Shaping a minibinder against a RES family NAD+ phosphorylase

A proline, its side chain closed into a ring, sits almost at the end of our target, a RES family NAD+ phosphorylase from Betaproteobacteria. Together with neighbouring valines and helices rich in leucine and alanine, it forms a largely hydrophobic site.

The target sequence is: MSRLPPADLASQPLVTISQDPASLARVSGHKSGEPYFGRHGANRFDDPRLPESNRFGTCYLGRSVVVAMAETVLHDEVAVNGEFKVALDELQRRYVVSFTGSPLTLADCTGVALKRMGLDGRFSADASYDETQQWSVAIHDHPRGVDGFLYMSRHINDDCAVVLFNRAKPKLRAARYDPLLSNADAASAIATLHVVPI

Our starting binder, 87 residues long, is: GFPNIARLERDGRRFLLIFADVDEDPETGDLLVAAVLAFVRERDPSTGEIRTRTFFFEVDARITLAQREASVEALLDELLEEIDAAR

The two are predicted to dock like this:
Amino acid sequence: MSRLPPADLASQPLVTISQDPASLARVSGHKSGEPYFGRHGANRFDDPRLPESNRFGTCYLGRSVVVAMAETVLHDEVAVNGEFKVALDELQRRYVVSFTGSPLTLADCTGVALKRMGLDGRFSADASYDETQQWSVAIHDHPRGVDGFLYMSRHINDDCAVVLFNRAKPKLRAARYDPLLSNADAASAIATLHVVPI
Amino acid sequence: GFPNIARLERDGRRFLLIFADVDEDPETGDLLVAAVLAFVRERDPSTGEIRTRTFFFEVDARITLAQREASVEALLDELLEEIDAAR
């Protein structure tokens, strides 16, 4: 059941976890400049508030290369005849980015912790972002000052994605950029998800 | 093109091999390939539609600079038994 954040969320404890940046991956169209914290307000957990100059920035990552690739390359697509058809050029222009840094404090928005906040699977999967963006704002503004939050991947239902707020920027940096098709984990994920180049 | 991509045609099927875990021998320029992502495009004889089968292989292969085509064909030969096997 999806709903808006309660007015008193800031006075309630958040369940948190500690996340090693080295366990995170991101798929990017760029070979430098990661982690990039976008502020355009269009993504599921982006800050929608105005003026745009006051928005917090967000960076979307996976807890695995599979999740990171699925969240980026597949977007909201569904398989057609069991295949996700993607232009070969789109795969050739992407990078798997790995990270290093200090532990991140993340709110846990999965499993029991998700249920305790009165949320359900729509948090990760709903095509409408109005409610999820308000939850992101409420979590960002919570006095705990978390670096971001953990949520269920919409493509890989038993694995997690992460959104980081720009306050996390000093805690991590890109360690390596691998061309997507030269990264063994990404190549395995392409086969597993049945991503077919066209 | 891209040095980690090979295209072959065999028995009316088109193969796209992507060398997904590759080092280069600095003395020879040869590719040392540990993983292959393989796509096999074929015509379904019952419907006439083109379909693609996808495989991920862990391998231990050398694609020699001097004999690139032969090396790639040998790698495909090694993989064909599994590609052709019923699963």

The structures and effects on binding that follow are a prediction model's presumably reasonable guesses, and none is measured.

The binder presents its strands to the site. Its Ile18 meets the target's Leu181, its Phe39 meets the target's Pro197, and its Leu37, Thr54 and Phe56 lie along the target helix carrying Ala187. Each trial makes substitutions in the best binder so far, which we call the template.

1. We begin with leucine 16 to proline and phenylalanine 56 to tyrosine. Predicted affinity falls. In the template, Leu16 on strand 2 grazes the target's Pro197, while Phe56 on strand 5 rests against the target's Ala187 and Ser188. The variant cannot be placed reliably. Proline lacks the amide hydrogen used in strand pairing, and tyrosine's hydroxyl may be awkward to bury, so either could be responsible.

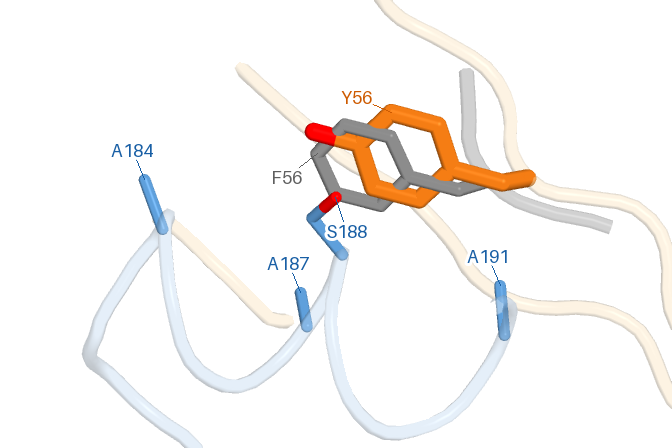
Phenylalanine 56 to tyrosine, with the old side chain gray, the new one orange, and the target's Ala184, Ala187, Ser188 and Ala191 blue. Each close-up shows one of several predicted models, with close polar atoms joined by dashes; the text follows the consensus of the predictions, so the two can differ.

2. Next come isoleucine 18 to phenylalanine, alanine 38 to isoleucine and aspartate 60 to asparagine. Predicted affinity rises sharply, and all three enter the template. On strand 2, Phe18 keeps isoleucine's contact with the target's Leu181 and also reaches its Gln92. Elsewhere, binder Ala20 settles against the target's Ser182 and Ala184, although binder Asn4 loses its hydrogen bond to that serine. Positions 38 and 60 make no lasting contact, so the ring's longer reach is the likeliest explanation, though it is not tested alone.

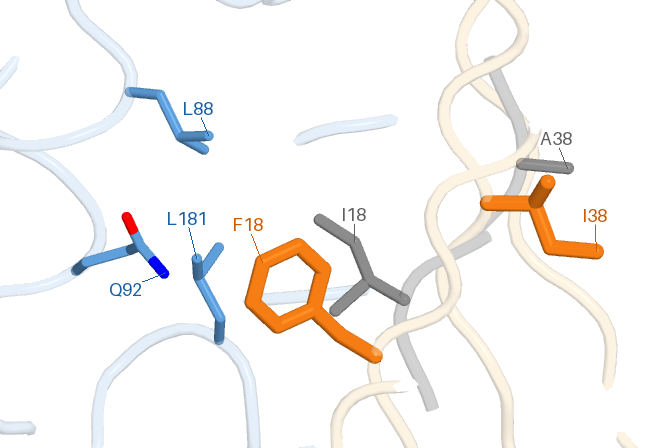
Isoleucine 18 to phenylalanine and alanine 38 to isoleucine, with the target's Leu88, Gln92 and Leu181.

3. On strand 2, we take phenylalanine 19 to aspartate and alanine 20 to serine. Predicted affinity falls, so the template stands. Where Ala20 rests on the target's Ser182 and Ala184, serine hydrogen bonds to the backbone of target Leu181 and pairs backbone to backbone with Ala184. Position 19 only skims the target either way. Perhaps the new bonds fail to repay the cost of shedding water, or aspartate, a poor strand former, weakens the sheet.

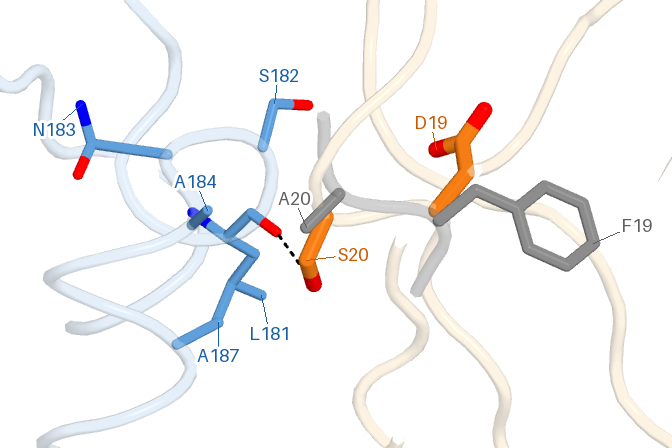
Alanine 20 to serine and phenylalanine 19 to aspartate, with the target's Leu181, Ser182 and Ala184.

4. With leucine 16 to tyrosine, leucine 37 to lysine and threonine 54 to isoleucine, predicted affinity falls steeply. Leu16 is marginal in the template, but Leu37 on strand 4 covers the target's Ala187 and Ile190. Thr54 on strand 5 touches the target's Ile190 and Ala191 and hydrogen bonds to its Val195 backbone. No dependable complex emerges, plausibly because lysine brings charge to a nonpolar patch and isoleucine has no hydroxyl to offer.

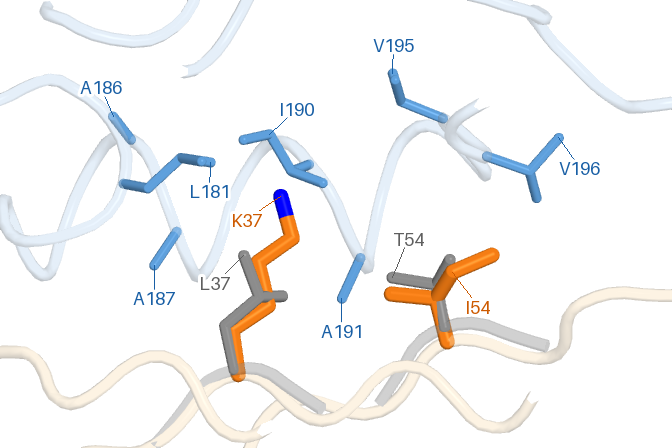
Threonine 54 to isoleucine and leucine 37 to lysine, overlaid on the template's pose beside the target's Ala187, Ile190 and Val195.

5. Now we change phenylalanine 18 to valine and phenylalanine 55 to valine. The fall in predicted affinity is large. Val18 still touches the target's Leu181 but no longer reaches Gln92, and position 55 loses its faint contact with target Ala191. Binder Thr52 and Thr54 also slip off the target's Pro197 and Ile190, respectively. This suggests that reach matters at position 18, although the other valine may contribute.

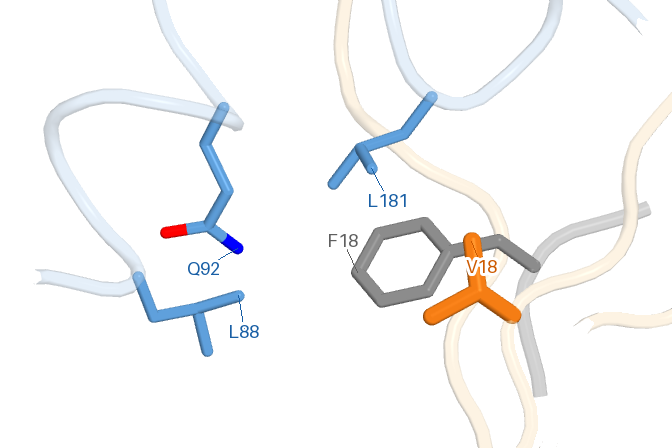
Phenylalanine 18 to valine, beside the target's Leu88, Gln92 and Leu181.

6. This trial pairs threonine 54 to tyrosine with phenylalanine 56 to asparagine, both on strand 5. Predicted affinity falls heavily. The original residues lie along the target helix from Ala187 to Ala191, whereas the variant finds no convincing position. Tyrosine may be too bulky for threonine's place beside the target backbone, and asparagine too small and polar to replace a ring.

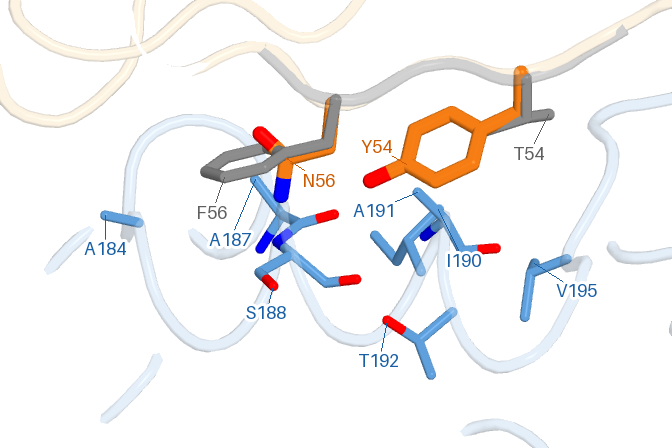
Threonine 54 to tyrosine and phenylalanine 56 to asparagine, overlaid on the template's pose near the target's Ala187, Ser188, Ile190 and Ala191.

7. We combine phenylalanine 19 to aspartate with leucine 37 to valine, and predicted affinity falls a long way. The variant's placement is uncertain. Valine remains hydrophobic but may be too short to cover the target's Ala187 and Ile190 as leucine does. Phe19 merely brushes target Ser182, yet aspartate here has now appeared in two losing variants, so we cannot blame valine alone.

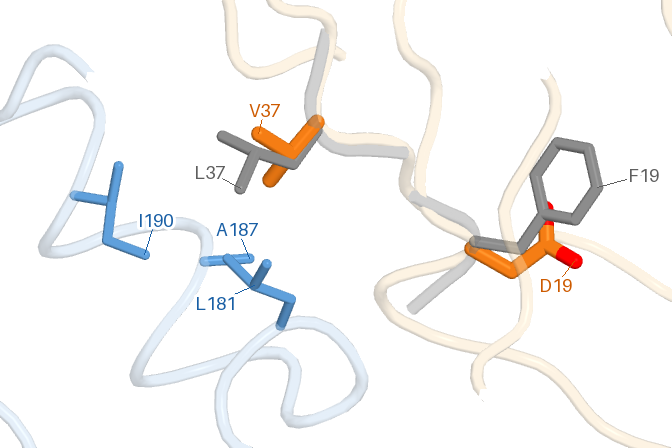
Leucine 37 to valine and phenylalanine 19 to aspartate, with the target's Leu181, Ala187 and Ile190.

8. Three neighbours change together: phenylalanine 18 to isoleucine, phenylalanine 19 to tyrosine and alanine 20 to lysine. Predicted affinity falls sharply, leaving no trustworthy complex to inspect. We give up the ring that spans the target's Gln92 and Leu181. We also put a long, charged side chain where a methyl group meets the target's Ser182 and Ala184, which probably crowds the interface.

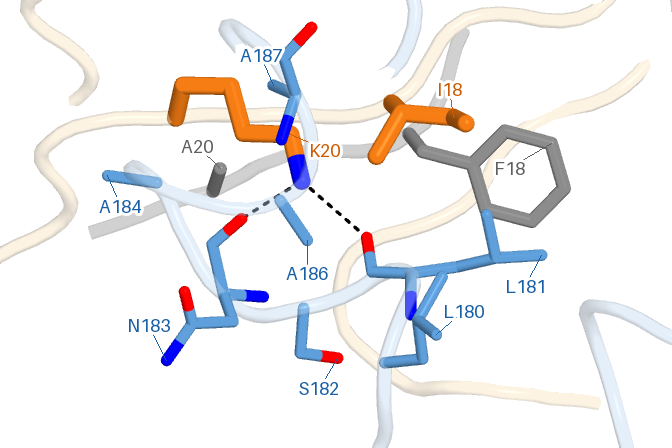
Alanine 20 to lysine and phenylalanine 18 to isoleucine, near the target's Leu181, Ser182 and Ala184.

9. Here we have phenylalanine 18 to leucine, threonine 52 to valine and asparagine 60 to aspartate. Predicted affinity falls far below the template's, and the binding arrangement is unresolved. Leucine may not bridge the target's Gln92 and Leu181 as a flat ring does. Valine keeps the shape of Thr52, which lies against target Pro197, but drops its hydroxyl. Position 60, in a loop without steady target contact, regains its charge. We cannot separate these effects.

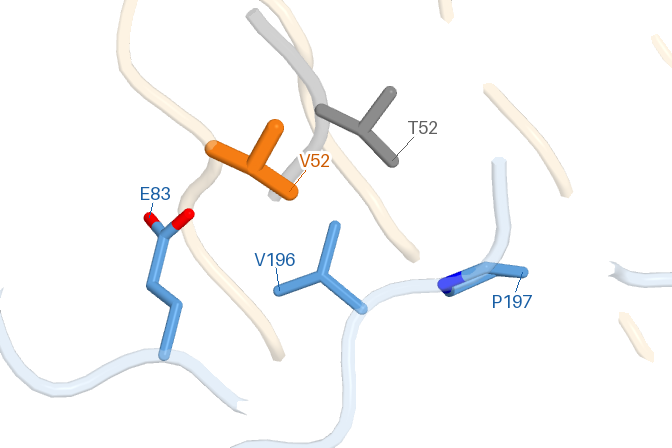
Threonine 52 to valine, with the target's Glu83, Val196 and Pro197.

10. Consider alanine 20 to glycine, aspartate 21 to isoleucine and leucine 37 to phenylalanine. Predicted affinity falls. Phe37 keeps leucine's partners and adds the target's Leu181 and Ala186, but Gly20 hardly reaches the target and Ile21 loses aspartate's light touch. The binder shifts, gaining a salt bridge from its Arg41 to target Glu83 while losing the hydrogen bond from its Thr54 to target Val195. The new contacts apparently do not make up for the old fit.

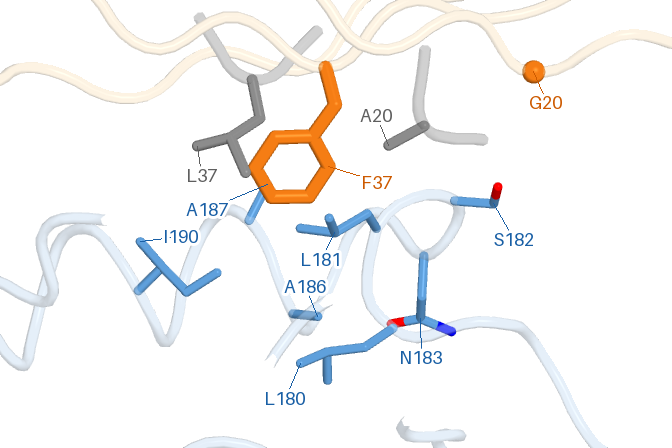
Leucine 37 to phenylalanine and alanine 20 to glycine, with the target's Leu181, Ser182, Ala186, Ala187 and Ile190.

11. The next substitutions are phenylalanine 19 to arginine, alanine 20 to isoleucine and leucine 37 to tyrosine. Together they bring a steep fall in predicted affinity, with no credible docking. In the template, Ala20 sits against the target's Ser182 and Ala184, and Leu37 against its Ala187 and Ile190. Enlarging both may push the sheet away from the helix.

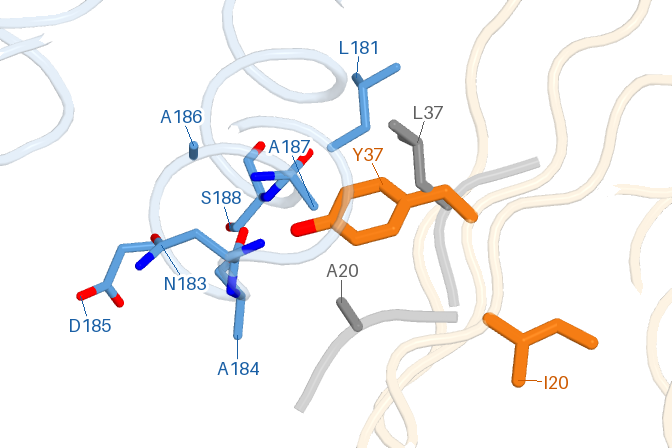
Alanine 20 to isoleucine and leucine 37 to tyrosine, overlaid on the template's pose near the target's Leu181, Ala184 and Ala187.

12. We turn to phenylalanine 55 to leucine and leucine 65 to glycine. Predicted affinity rises, and this variant becomes the template. Position 55 on strand 5 only grazes the target's Ala191 before and after, and loop position 65 has no stable target contact in either form. The contacts at these positions do not explain the gain.

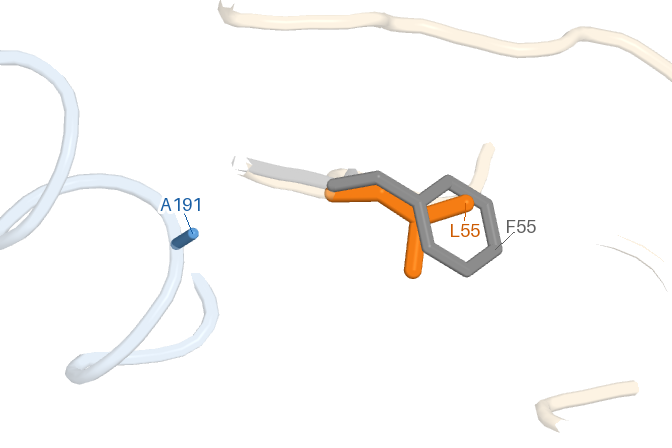
Phenylalanine 55 to leucine, near the target's Ala191.

13. On strand 4, we change leucine 37 to arginine and phenylalanine 39 to isoleucine. Predicted affinity falls greatly. Both original residues lean on the target's Ile190, with Leu37 also meeting its Ala187 and Phe39 its Pro197. The variant has no well-defined position. Arginine's charge is probably costly to bury here, and isoleucine offers proline less surface than an aromatic face does.

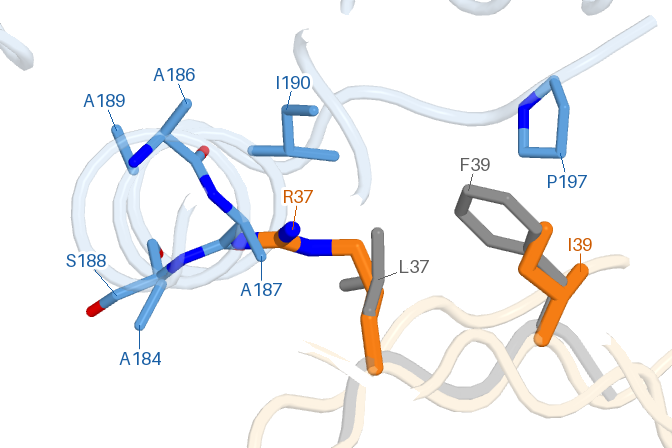
Leucine 37 to arginine and phenylalanine 39 to isoleucine, overlaid on the template's pose beside the target's Ala187, Ile190 and Pro197.

14. Now take isoleucine 5 to asparagine, leucine 16 to phenylalanine and phenylalanine 39 to tryptophan. Predicted affinity holds about level, and we keep the template. Trp39 retains the target's Ile190 and Pro197, adds its Leu88 and Leu91, and hydrogen bonds to its Val195 backbone. Phe16 also presses more firmly on Leu88. However, binder Phe18 loses the target's Leu88 and Gln92, position 5 stops brushing Gln92, and binder Thr52 leaves Pro197. Gains and losses seem to cancel.

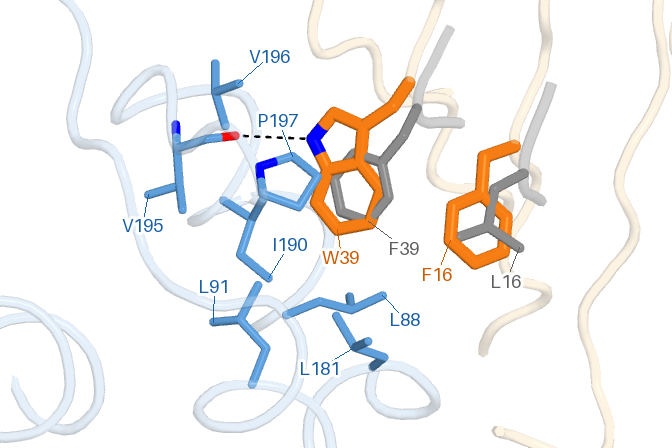
Phenylalanine 39 to tryptophan and leucine 16 to phenylalanine, with the target's Leu88, Leu91, Ile190, Val195 and Pro197.

15. With asparagine 4 to glutamine, phenylalanine 18 to tyrosine and aspartate 21 to leucine, predicted affinity falls sharply. Tyr18 keeps the target's Leu181 and hydrogen bonds to its Gln92, but lets go of its Leu88, which binder Leu16 now contacts. In this template, loop residue Asp21 hydrogen bonds to the target backbone at Ser182 and Ala184, whereas leucine simply rests on Ala184. Position 4 stays peripheral. The lost loop bonds, the altered ring contacts, or both may outweigh the new bond.

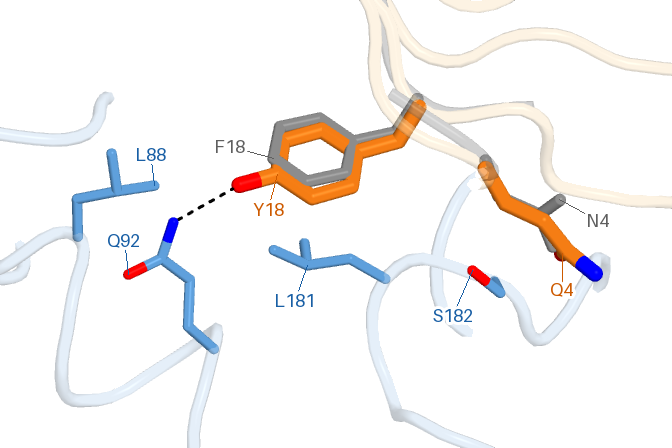
Phenylalanine 18 to tyrosine and asparagine 4 to glutamine, with the target's Leu88, Gln92, Leu181 and Ser182.

16. We try asparagine 4 to glutamate, phenylalanine 18 to asparagine and phenylalanine 39 to aspartate. Predicted affinity falls by a wide margin, and no reliable complex is modelled. Asn4 scarcely touches the target, but Phe18 covers its Leu88, Gln92 and Leu181, and Phe39 its Ile190 and Pro197. Small polar or charged replacements probably leave this mostly hydrophobic surface without suitable partners.

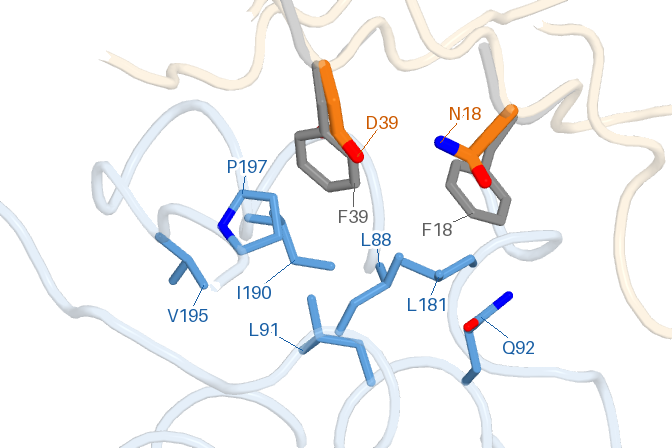
Phenylalanine 39 to aspartate and phenylalanine 18 to asparagine, overlaid on the template's pose near the target's Leu88, Gln92, Leu181, Ile190 and Pro197.

The best design overall comes from trial 12, with a confidently modelled interface and predicted affinity far above the start. It carries Phe18, Ile38 and Asn60 from trial 2, plus Leu55 and Gly65.

Its sequence is: GFPNIARLERDGRRFLLFFADVDEDPETGDLLVAAVLIFVRERDPSTGEIRTRTLFFEVNARITGAQREASVEALLDELLEEIDAAR

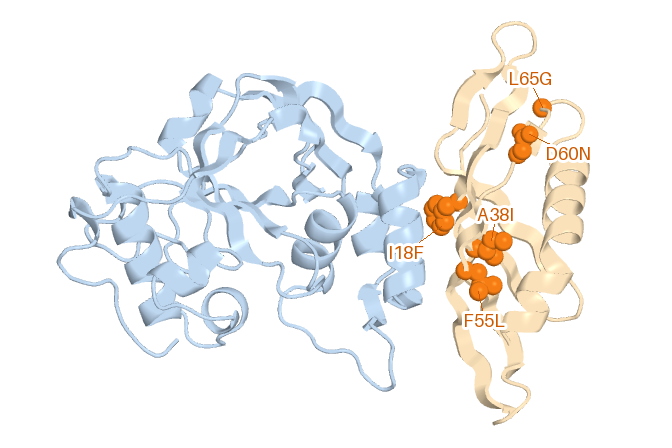
The final complex, with the target pale blue, the binder pale orange and side chains that differ from the start as orange spheres.

So what does this target want? The predictions favor a sheet with a closely fitted hydrophobic face. On the binder, that means phenylalanine at 18 to span the target's Leu88, Gln92 and Leu181, and leucine at 37 against its Ala187 and Ile190. It also means an aromatic ring at 39 over the target's Ile190 and Pro197, where tryptophan appears tolerated, and phenylalanine at 56 along its Ala184, Ala187 and Ser188.

Around that face, they favor a small alanine at binder position 20, Thr52 against the target's Val196 and Pro197, and Asp21 and Thr54 hydrogen bonding to the target backbone. They disfavor variants with charge at 37 or 39, a smaller side chain at 18, bulk at 20 or 54, or poor strand formers in strand 2. Because the substitutions come in groups, these preferences remain inferences, and an extra hydrogen bond or salt bridge is no guarantee that predicted affinity rises.